# Shaping a minibinder for a peroxidase-related enzyme

Arginine poses a double problem for a binder: its tip is charged and seeks an acid or water, while its stem and flat face can lie against nonpolar groups. The site on this peroxidase-related enzyme mixed arginines with histidines, a proline and exposed loop backbone, so a 68-residue minibinder had to balance charge, packing and hydrogen bonding. All structures and outcomes described here were computed, and none was measured in an experiment.

Target sequence: MSWIEIIGPERAEAELARTYQRVARGGAIDNVLLIHSQRPHTLDGHLALYRSVLHHPRNTLGRAFAEAIGVRVSRLNGCAYCVAHHLAGMDQALADPALAQRWQQALESGKFDTVFEARQRTALAYVDQLTRSPATIRQADIEALHDAGWSDGEILEINQVAAYFAYANRTVLGLGVALEGN

Starting binder: SLEEEKEKIYDFFEKNWDVIEEKGADLFDKWLIAQSKIKDLFYAGKSKEAIKLFKKTAQEFKKYTKPV

Co-folded model of the target and the binder:
Amino acid sequence: MSWIEIIGPERAEAELARTYQRVARGGAIDNVLLIHSQRPHTLDGHLALYRSVLHHPRNTLGRAFAEAIGVRVSRLNGCAYCVAHHLAGMDQALADPALAQRWQQALESGKFDTVFEARQRTALAYVDQLTRSPATIRQADIEALHDAGWSDGEILEINQVAAYFAYANRTVLGLGVALEGN
Amino acid sequence: SLEEEKEKIYDFFEKNWDVIEEKGADLFDKWLIAQSKIKDLFYAGKSKEAIKLFKKTAQEFKKYTKPV
């Protein structure tokens, strides 16, 4: 399951038990959530960030493209766990299996031409650079996003989605979190 | 106006976020799905459909969103 001890739902008491009740889906809890069990307050922080960058009503990026960013970051970081979970989210948000397959293939290969729209491609290029080499980002990279028509708010949303997935990827990879059913 | 109606709808989802989240992930997921569909309808220019779905959603979640 993982390289640190997980306190399962059956053994959870007090704060952890309450946390598990809030986060269970159909009585199940994903491994990326379970891994926080030794310090439940870190799960609260994780979920606050996740929900803020992907699900908040004031976000304007759109769920499908936000998930696509997450899939791309996770692919670049080699986090198969996060790729699997967020491909599913992307597919649900697109609700178009043919389009979802084309996006999946492009996100795997890094060949975005003809699949993503022009300004989406500029966001993905920024995300790739931010993921691989964040210290190389310059003001000109932000101006390229402006030139493609991204507003400051949208640029922040792109940045924060990418940053969240880098955080989630490190949580999974750094603690040996296994995909559910393995 | 349409913009005022959209603002009230987004405000409703924002203001009730914590209360619904505390009820558990199963209910919160239904809330987020409804929110997402309403936003998609507005983006598609289907404002009457978005408002209709919002009224249905508000009624569905009524017992959770009232102050104690």

On the binder's first helix, E7, D11 and E14 formed salt bridges with target R58, and E21 formed one with target R51. Binder F13 touched target P57, while binder W17 lay against R51, H55, H56 and P57. On the second helix, A25, D26 and D29 met the target's R22 to G26 stretch, F28 and L32 rested on target R51 and H55 respectively, and Q35 and K39 hydrogen-bonded to target backbone.

Each mutant was compared with the template, meaning the best design up to that point. Mutated positions always belong to the binder.

## E to Q at position 7, E to S at position 22

Computed binding went down with this pair. On the first helix, E7 had made a salt bridge with target R58, whereas neutral Q7 made only a hydrogen bond. Binder E22 had grazed target R22, and S22 had no stable contact. Removing acids near arginines plausibly cost electrostatic attraction.

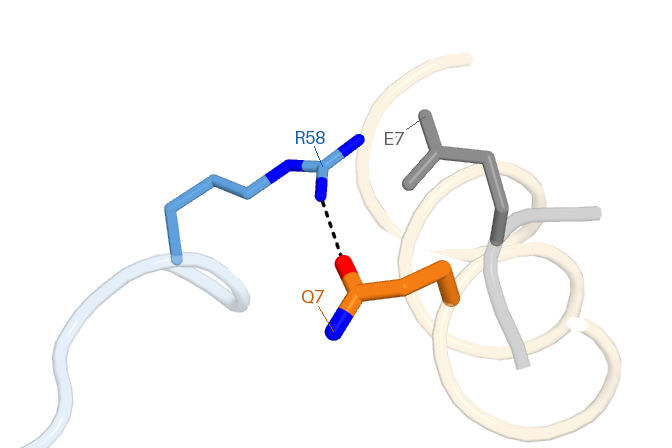
E to Q at position 7 is shown with target R58; close-ups use gray for the old side chain, orange for the new and blue for target residues. The close-ups each come from a single predicted structure, whose polar contacts are dashed; some don't hold up in repeat predictions, and the text doesn't count them.

## D to S at position 26, F to L at position 28

This second-helix mutant scored below the template. D26 had rested against target R25 and hydrogen-bonded to the G26 backbone, but S26 merely brushed A24. L28 lost the contact that F28 had with target R51, and binder W17 lost touch with H56. The smaller side chains probably could not span the gap.

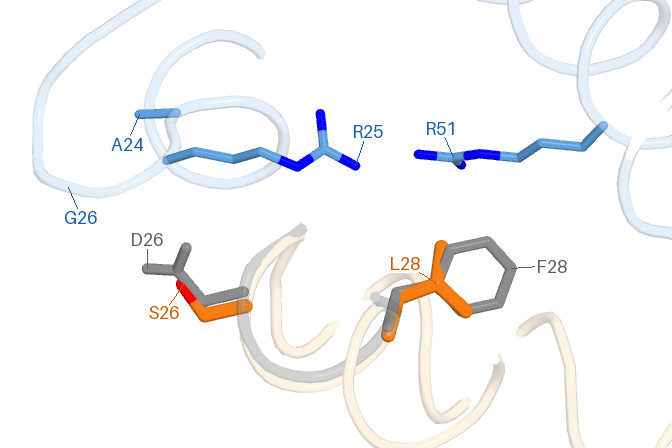
D to S at position 26 and F to L at position 28 appear with target A24, R25, G26 and R51.

## D to Y at position 11, W to H at position 17

The modelled interaction got much weaker, and no reliable complex was predicted. The mutations removed an acid paired with target R58 and put a smaller, more polar ring where W17 had spanned R51, H55, H56 and P57. Either could have been responsible.

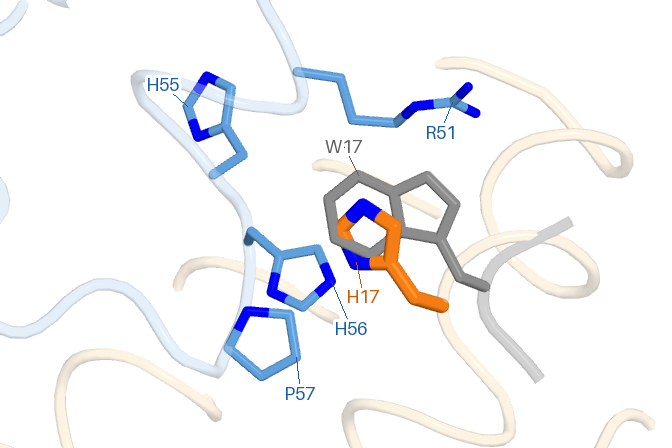
W to H at position 17 is drawn with target R51, H55, H56 and P57.

## E to D at position 7, F to R at position 13

Together these were predicted to be very harmful, leaving the binder's placement uncertain. D7 kept the charge that had paired with target R58 but shortened its reach. R13 replaced a nonpolar contact on target P57 with a positive charge near an already basic loop, a likely mismatch.

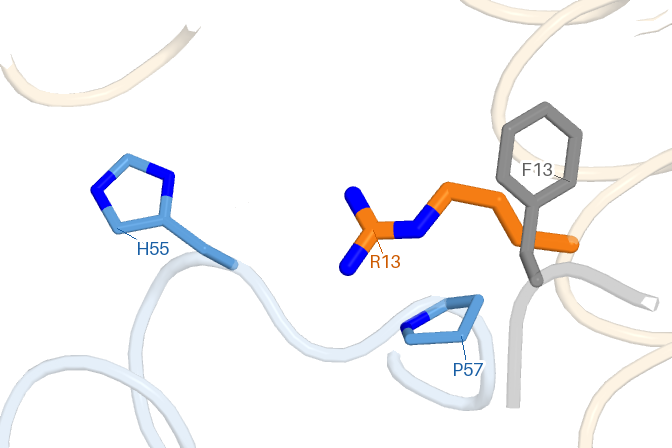
F to R at position 13 is shown beside target H55 and P57.

## G to W at position 24, Q to I at position 35

The mutant was far inferior by the score and had no dependable binding geometry. G24, in the loop between the binder's helices, had lightly touched target R22, and tryptophan may have strained that turn. Q35 had touched target P57 and hydrogen-bonded to the H55 backbone, a bond that an isoleucine side chain cannot make.

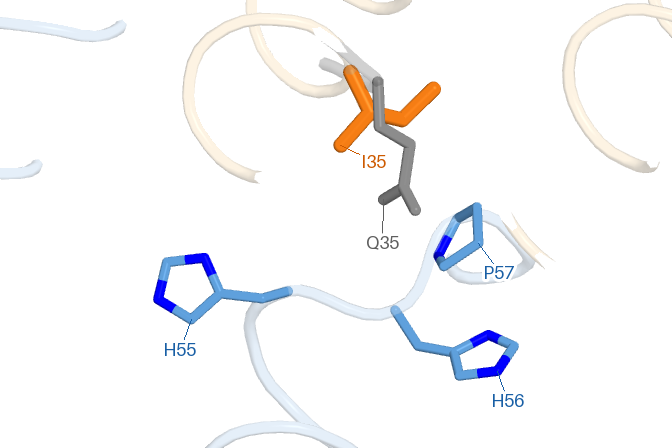
Q to I at position 35 appears with target H55, H56 and P57.

## E to K at position 14, D to Q at position 26

Computed binding fell steeply, and the binder could not be placed with confidence. E14 had lain against target H56 and paired with R58, so lysine reversed a complementary charge. Q26 removed another negative charge, beside target R25. Both changes probably suited this basic surface poorly.

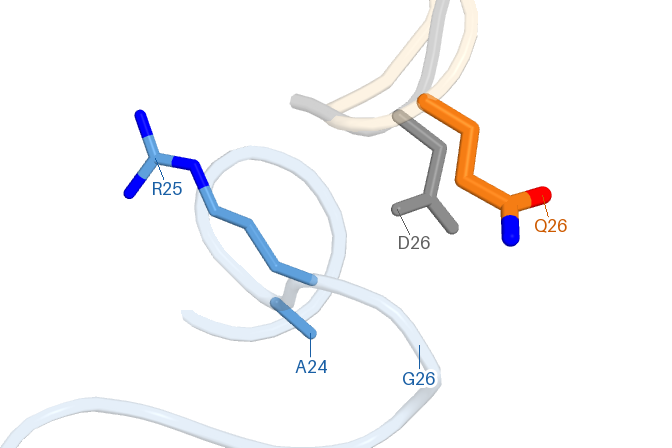
D to Q at position 26, overlaid on the template's pose, is shown with target A24, R25 and G26.

## E to N at position 7, K to I at position 39

This mutant was inferior by the score. N7 only skimmed target R58, giving up the salt bridge. I39 touched target P57 but lacked the amine through which K39 had hydrogen-bonded to the backbone of P57 and N59. A new contact between binder Y10 and R58 apparently did not compensate.

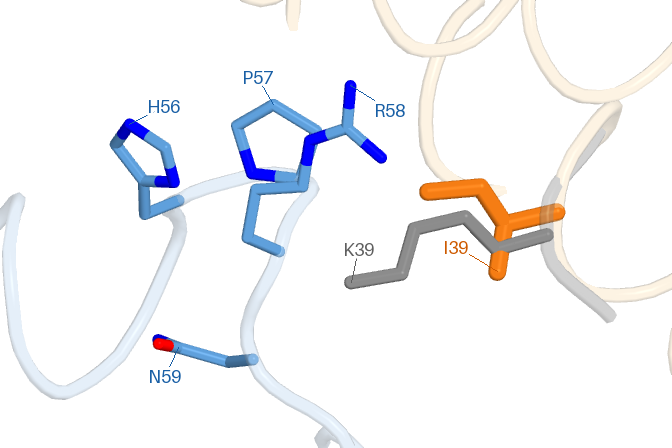
K to I at position 39 is drawn with target H56, P57, R58 and N59.

## W to R at position 17, K to R at position 39

The pair scored far below the template and yielded no trustworthy complex. R17 put a positive charge where tryptophan had lain against target R51 and its neighbours, inviting repulsion. R39 kept lysine's charge but offered the target loop a bulkier group with different hydrogen-bond geometry.

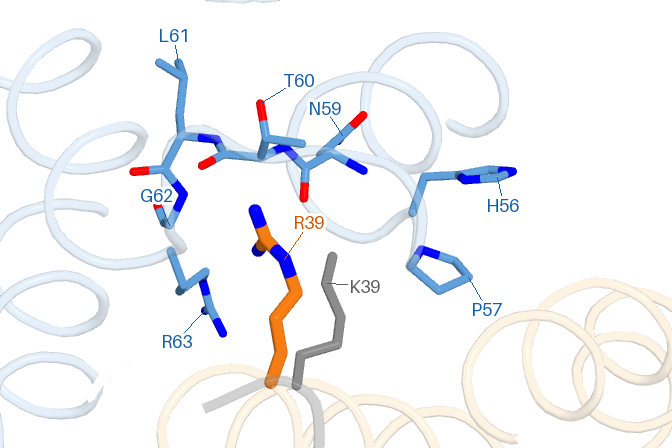
K to R at position 39 is shown with the target stretch around H56, P57, N59 and T60.

## E to T at position 21, E to P at position 22

These mutations were predicted to be strongly harmful, with no clear docking arrangement. T21 could not keep the salt bridge to target R51. Position 22 had made little contact, but proline lacks a backbone NH and may have distorted the end of the first helix.

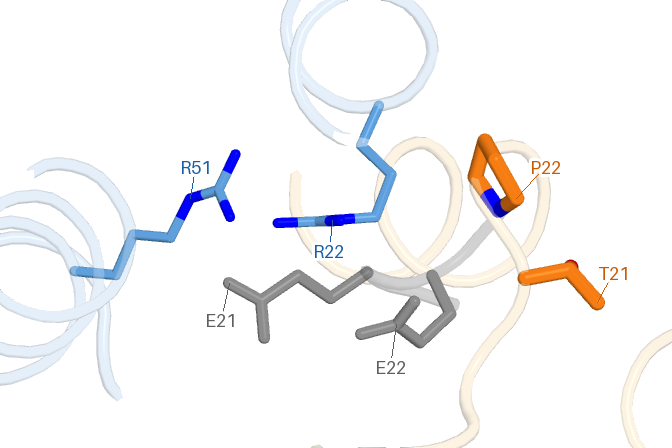
E to T at position 21 and E to P at position 22, overlaid on the template's pose, appear with target R22 and R51.

## E to Y at position 14, E to D at position 21

The modelled interaction weakened sharply, and the predicted placement was unreliable. Y14 gave up the charge that had paired with target R58. D21 stayed acidic but had less hydrocarbon to lay against target R51. Their separate effects could not be resolved.

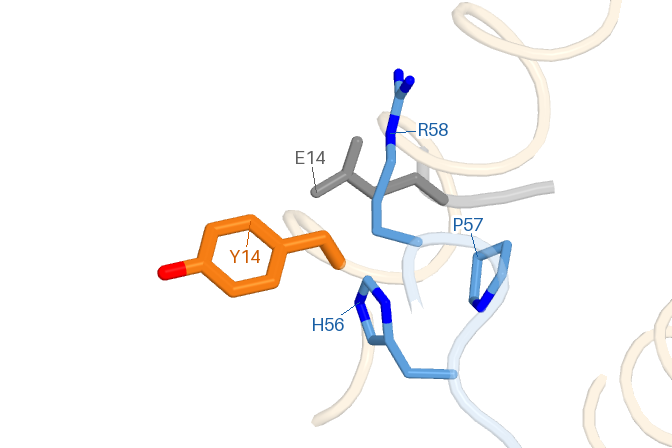
E to Y at position 14, overlaid on the template's pose, is drawn with target H56, P57 and R58.

## D to E at position 26, F to A at position 28

Here computed binding went down. E26 preserved both the contact with target R25 and the hydrogen bond to the G26 backbone. A28, however, no longer reached target R51, and binder W17 lost its contact with H55. As with leucine earlier, losing the ring at 28 was a likely cause, although it was never tested alone.

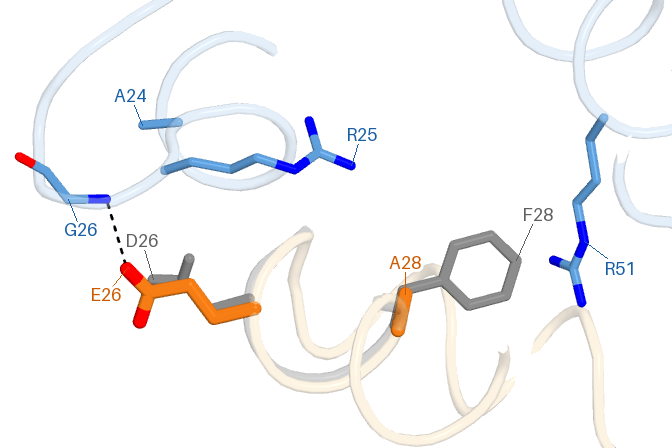
D to E at position 26 and F to A at position 28 are shown with target A24, R25, G26 and R51.

## W to F at position 17, I to F at position 33

This mutant scored above the template and replaced it, carrying both mutations forward. F17 covered target R51, H55, H56 and P57 as tryptophan had, and binder D18 gained a salt bridge with R51. F33, on the second helix, just reached target Q92, where I33 had made no lasting contact. The compact ring at 17 may have fitted better, but the gain belonged to the pair.

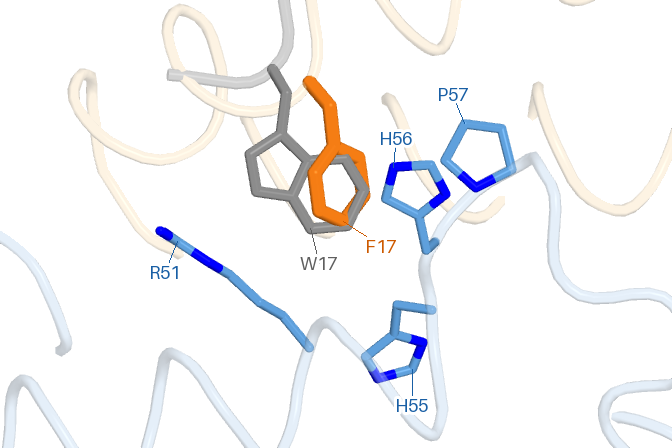
W to F at position 17 appears with target R51, H55, H56 and P57.

## K to H at position 23, L to I at position 32

The modelled interaction got stronger, and this mutant became the template. Neither residue at 23 made steady contact with the target. I32 rested on target H55 as leucine had, and binder F28 now reached H55 too. The changed branching may have improved local packing, or removing lysine may have eased repulsion from the basic site.

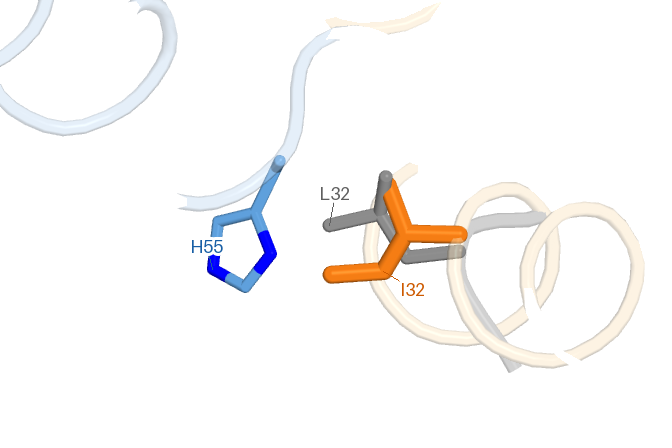
L to I at position 32 is drawn with target H55.

## E to S at position 7, F to S at position 17

Computed binding dropped greatly. S7 reduced the salt bridge with target R58 to a hydrogen bond, and tiny S17 lost all the packing that phenylalanine had supplied. Binder F28 left target H55, and a salt bridge that the template had by then acquired between binder E21 and target R22 disappeared. Binder K39 gained a hydrogen bond to the H56 backbone, apparently too little to offset an emptied centre.

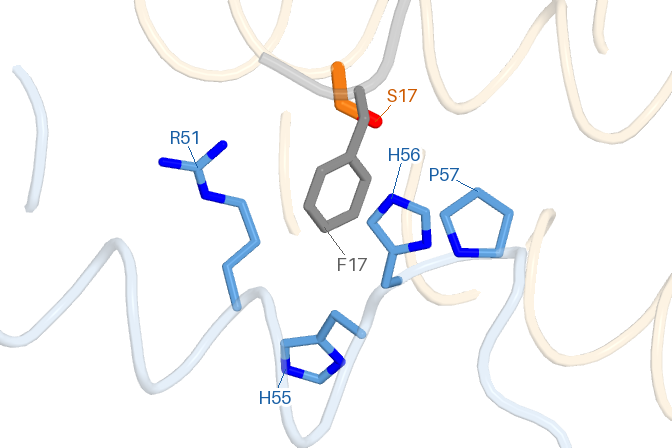
F to S at position 17 is shown with target R51, H55, H56 and P57.

## E to W at position 7, E to M at position 14

The mutant was far inferior by the score, and no convincing complex emerged. Both glutamates had paired with target R58. Their uncharged replacements left only D11 from that acidic cluster, which suggests that nonpolar bulk could not stand in for charge here.

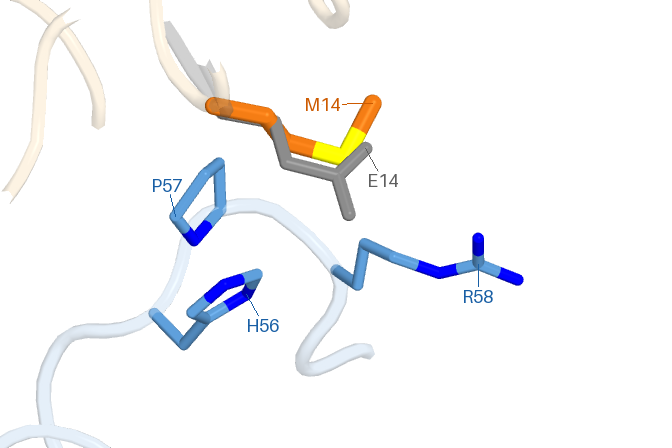
E to M at position 14 appears with target H56, P57 and R58.

## E to R at position 5, F to M at position 17

This pair was predicted to be harmful. Position 5 had no stable target contact before or after. M17 still touched target R51, H55 and H56 but missed P57. Binder K39 and Y43 gained hydrogen bonds to target backbone, while binder Y10, E21 and F28 lost contacts with R58, R22 and H55, respectively. A flexible chain may have seated the binder less well than a flat ring, and the added positive charge may also have counted.

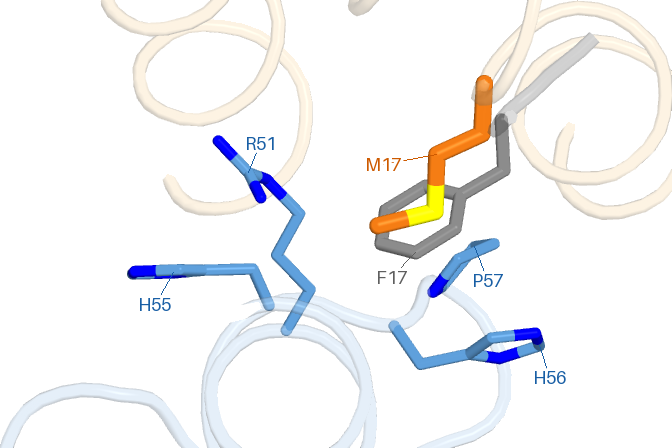
F to M at position 17 is drawn with target R51, H55, H56 and P57.

## F to L at position 13, E to V at position 21

The mutant was superior by the score, and both mutations were kept. L13 maintained the nonpolar contact with target P57. V21 stayed against target R51 but surrendered the salt bridges with R22 and R51, so the contacts did not readily explain the gain. They did show that an acid at 21 was dispensable in this setting.

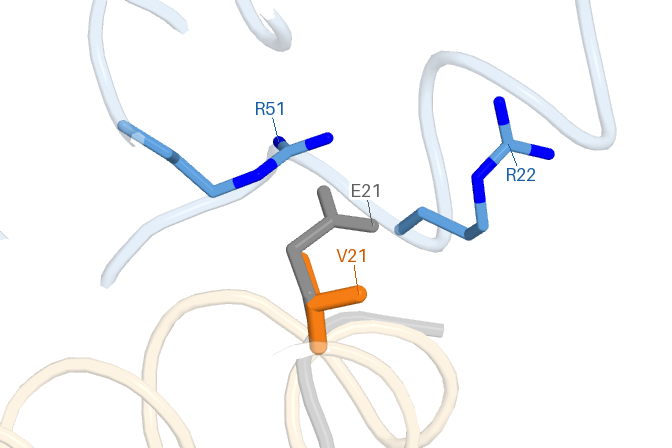
E to V at position 21 is shown with target R22 and R51.

## The resulting design

That last mutant was the best overall. It scored far above the starting binder, had a confidently predicted interface, and carried L13, F17, V21, H23, I32 and F33.

Final binder: SLEEEKEKIYDFLEKNFDVIVEHGADLFDKWIFAQSKIKDLFYAGKSKEAIKLFKKTAQEFKKYTKPV

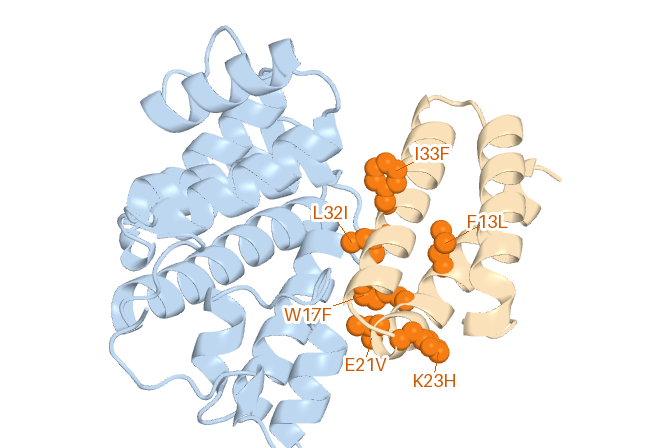
The whole final complex is shown with the target in pale blue, the binder in pale orange and side chains that differ from the start as orange spheres.

## What this target wants

The predictions favored a nonpolar centre with polar contacts around it. At binder position 17, phenylalanine covered target R51, H55, H56 and P57, and mutants with polar, charged or flexible replacements for the nonpolar ring all scored lower. Around it, the preferred design had F28 against R51 and H55, and aliphatic side chains at 13, 21 and 32 against P57, R51 and H55, respectively.

At the edges, the models favored acids at binder positions 7, 11 and 14 for target R58, with Y10 alongside, and an acid at 26 near target R25. Binder A25 and D29 held that same region throughout the start-to-finish comparison but were never varied. Q35 and K39 supplied hydrogen bonds to the backbone of the target's H55 to N59 stretch.

The predictions argued against stripping acids from around R58, placing positive charge at 13, 14 or 17, shrinking F28, and introducing proline at 22 or bulk at 24. Because every mutant carried a pair of mutations, these preferences remain inferences about individual positions.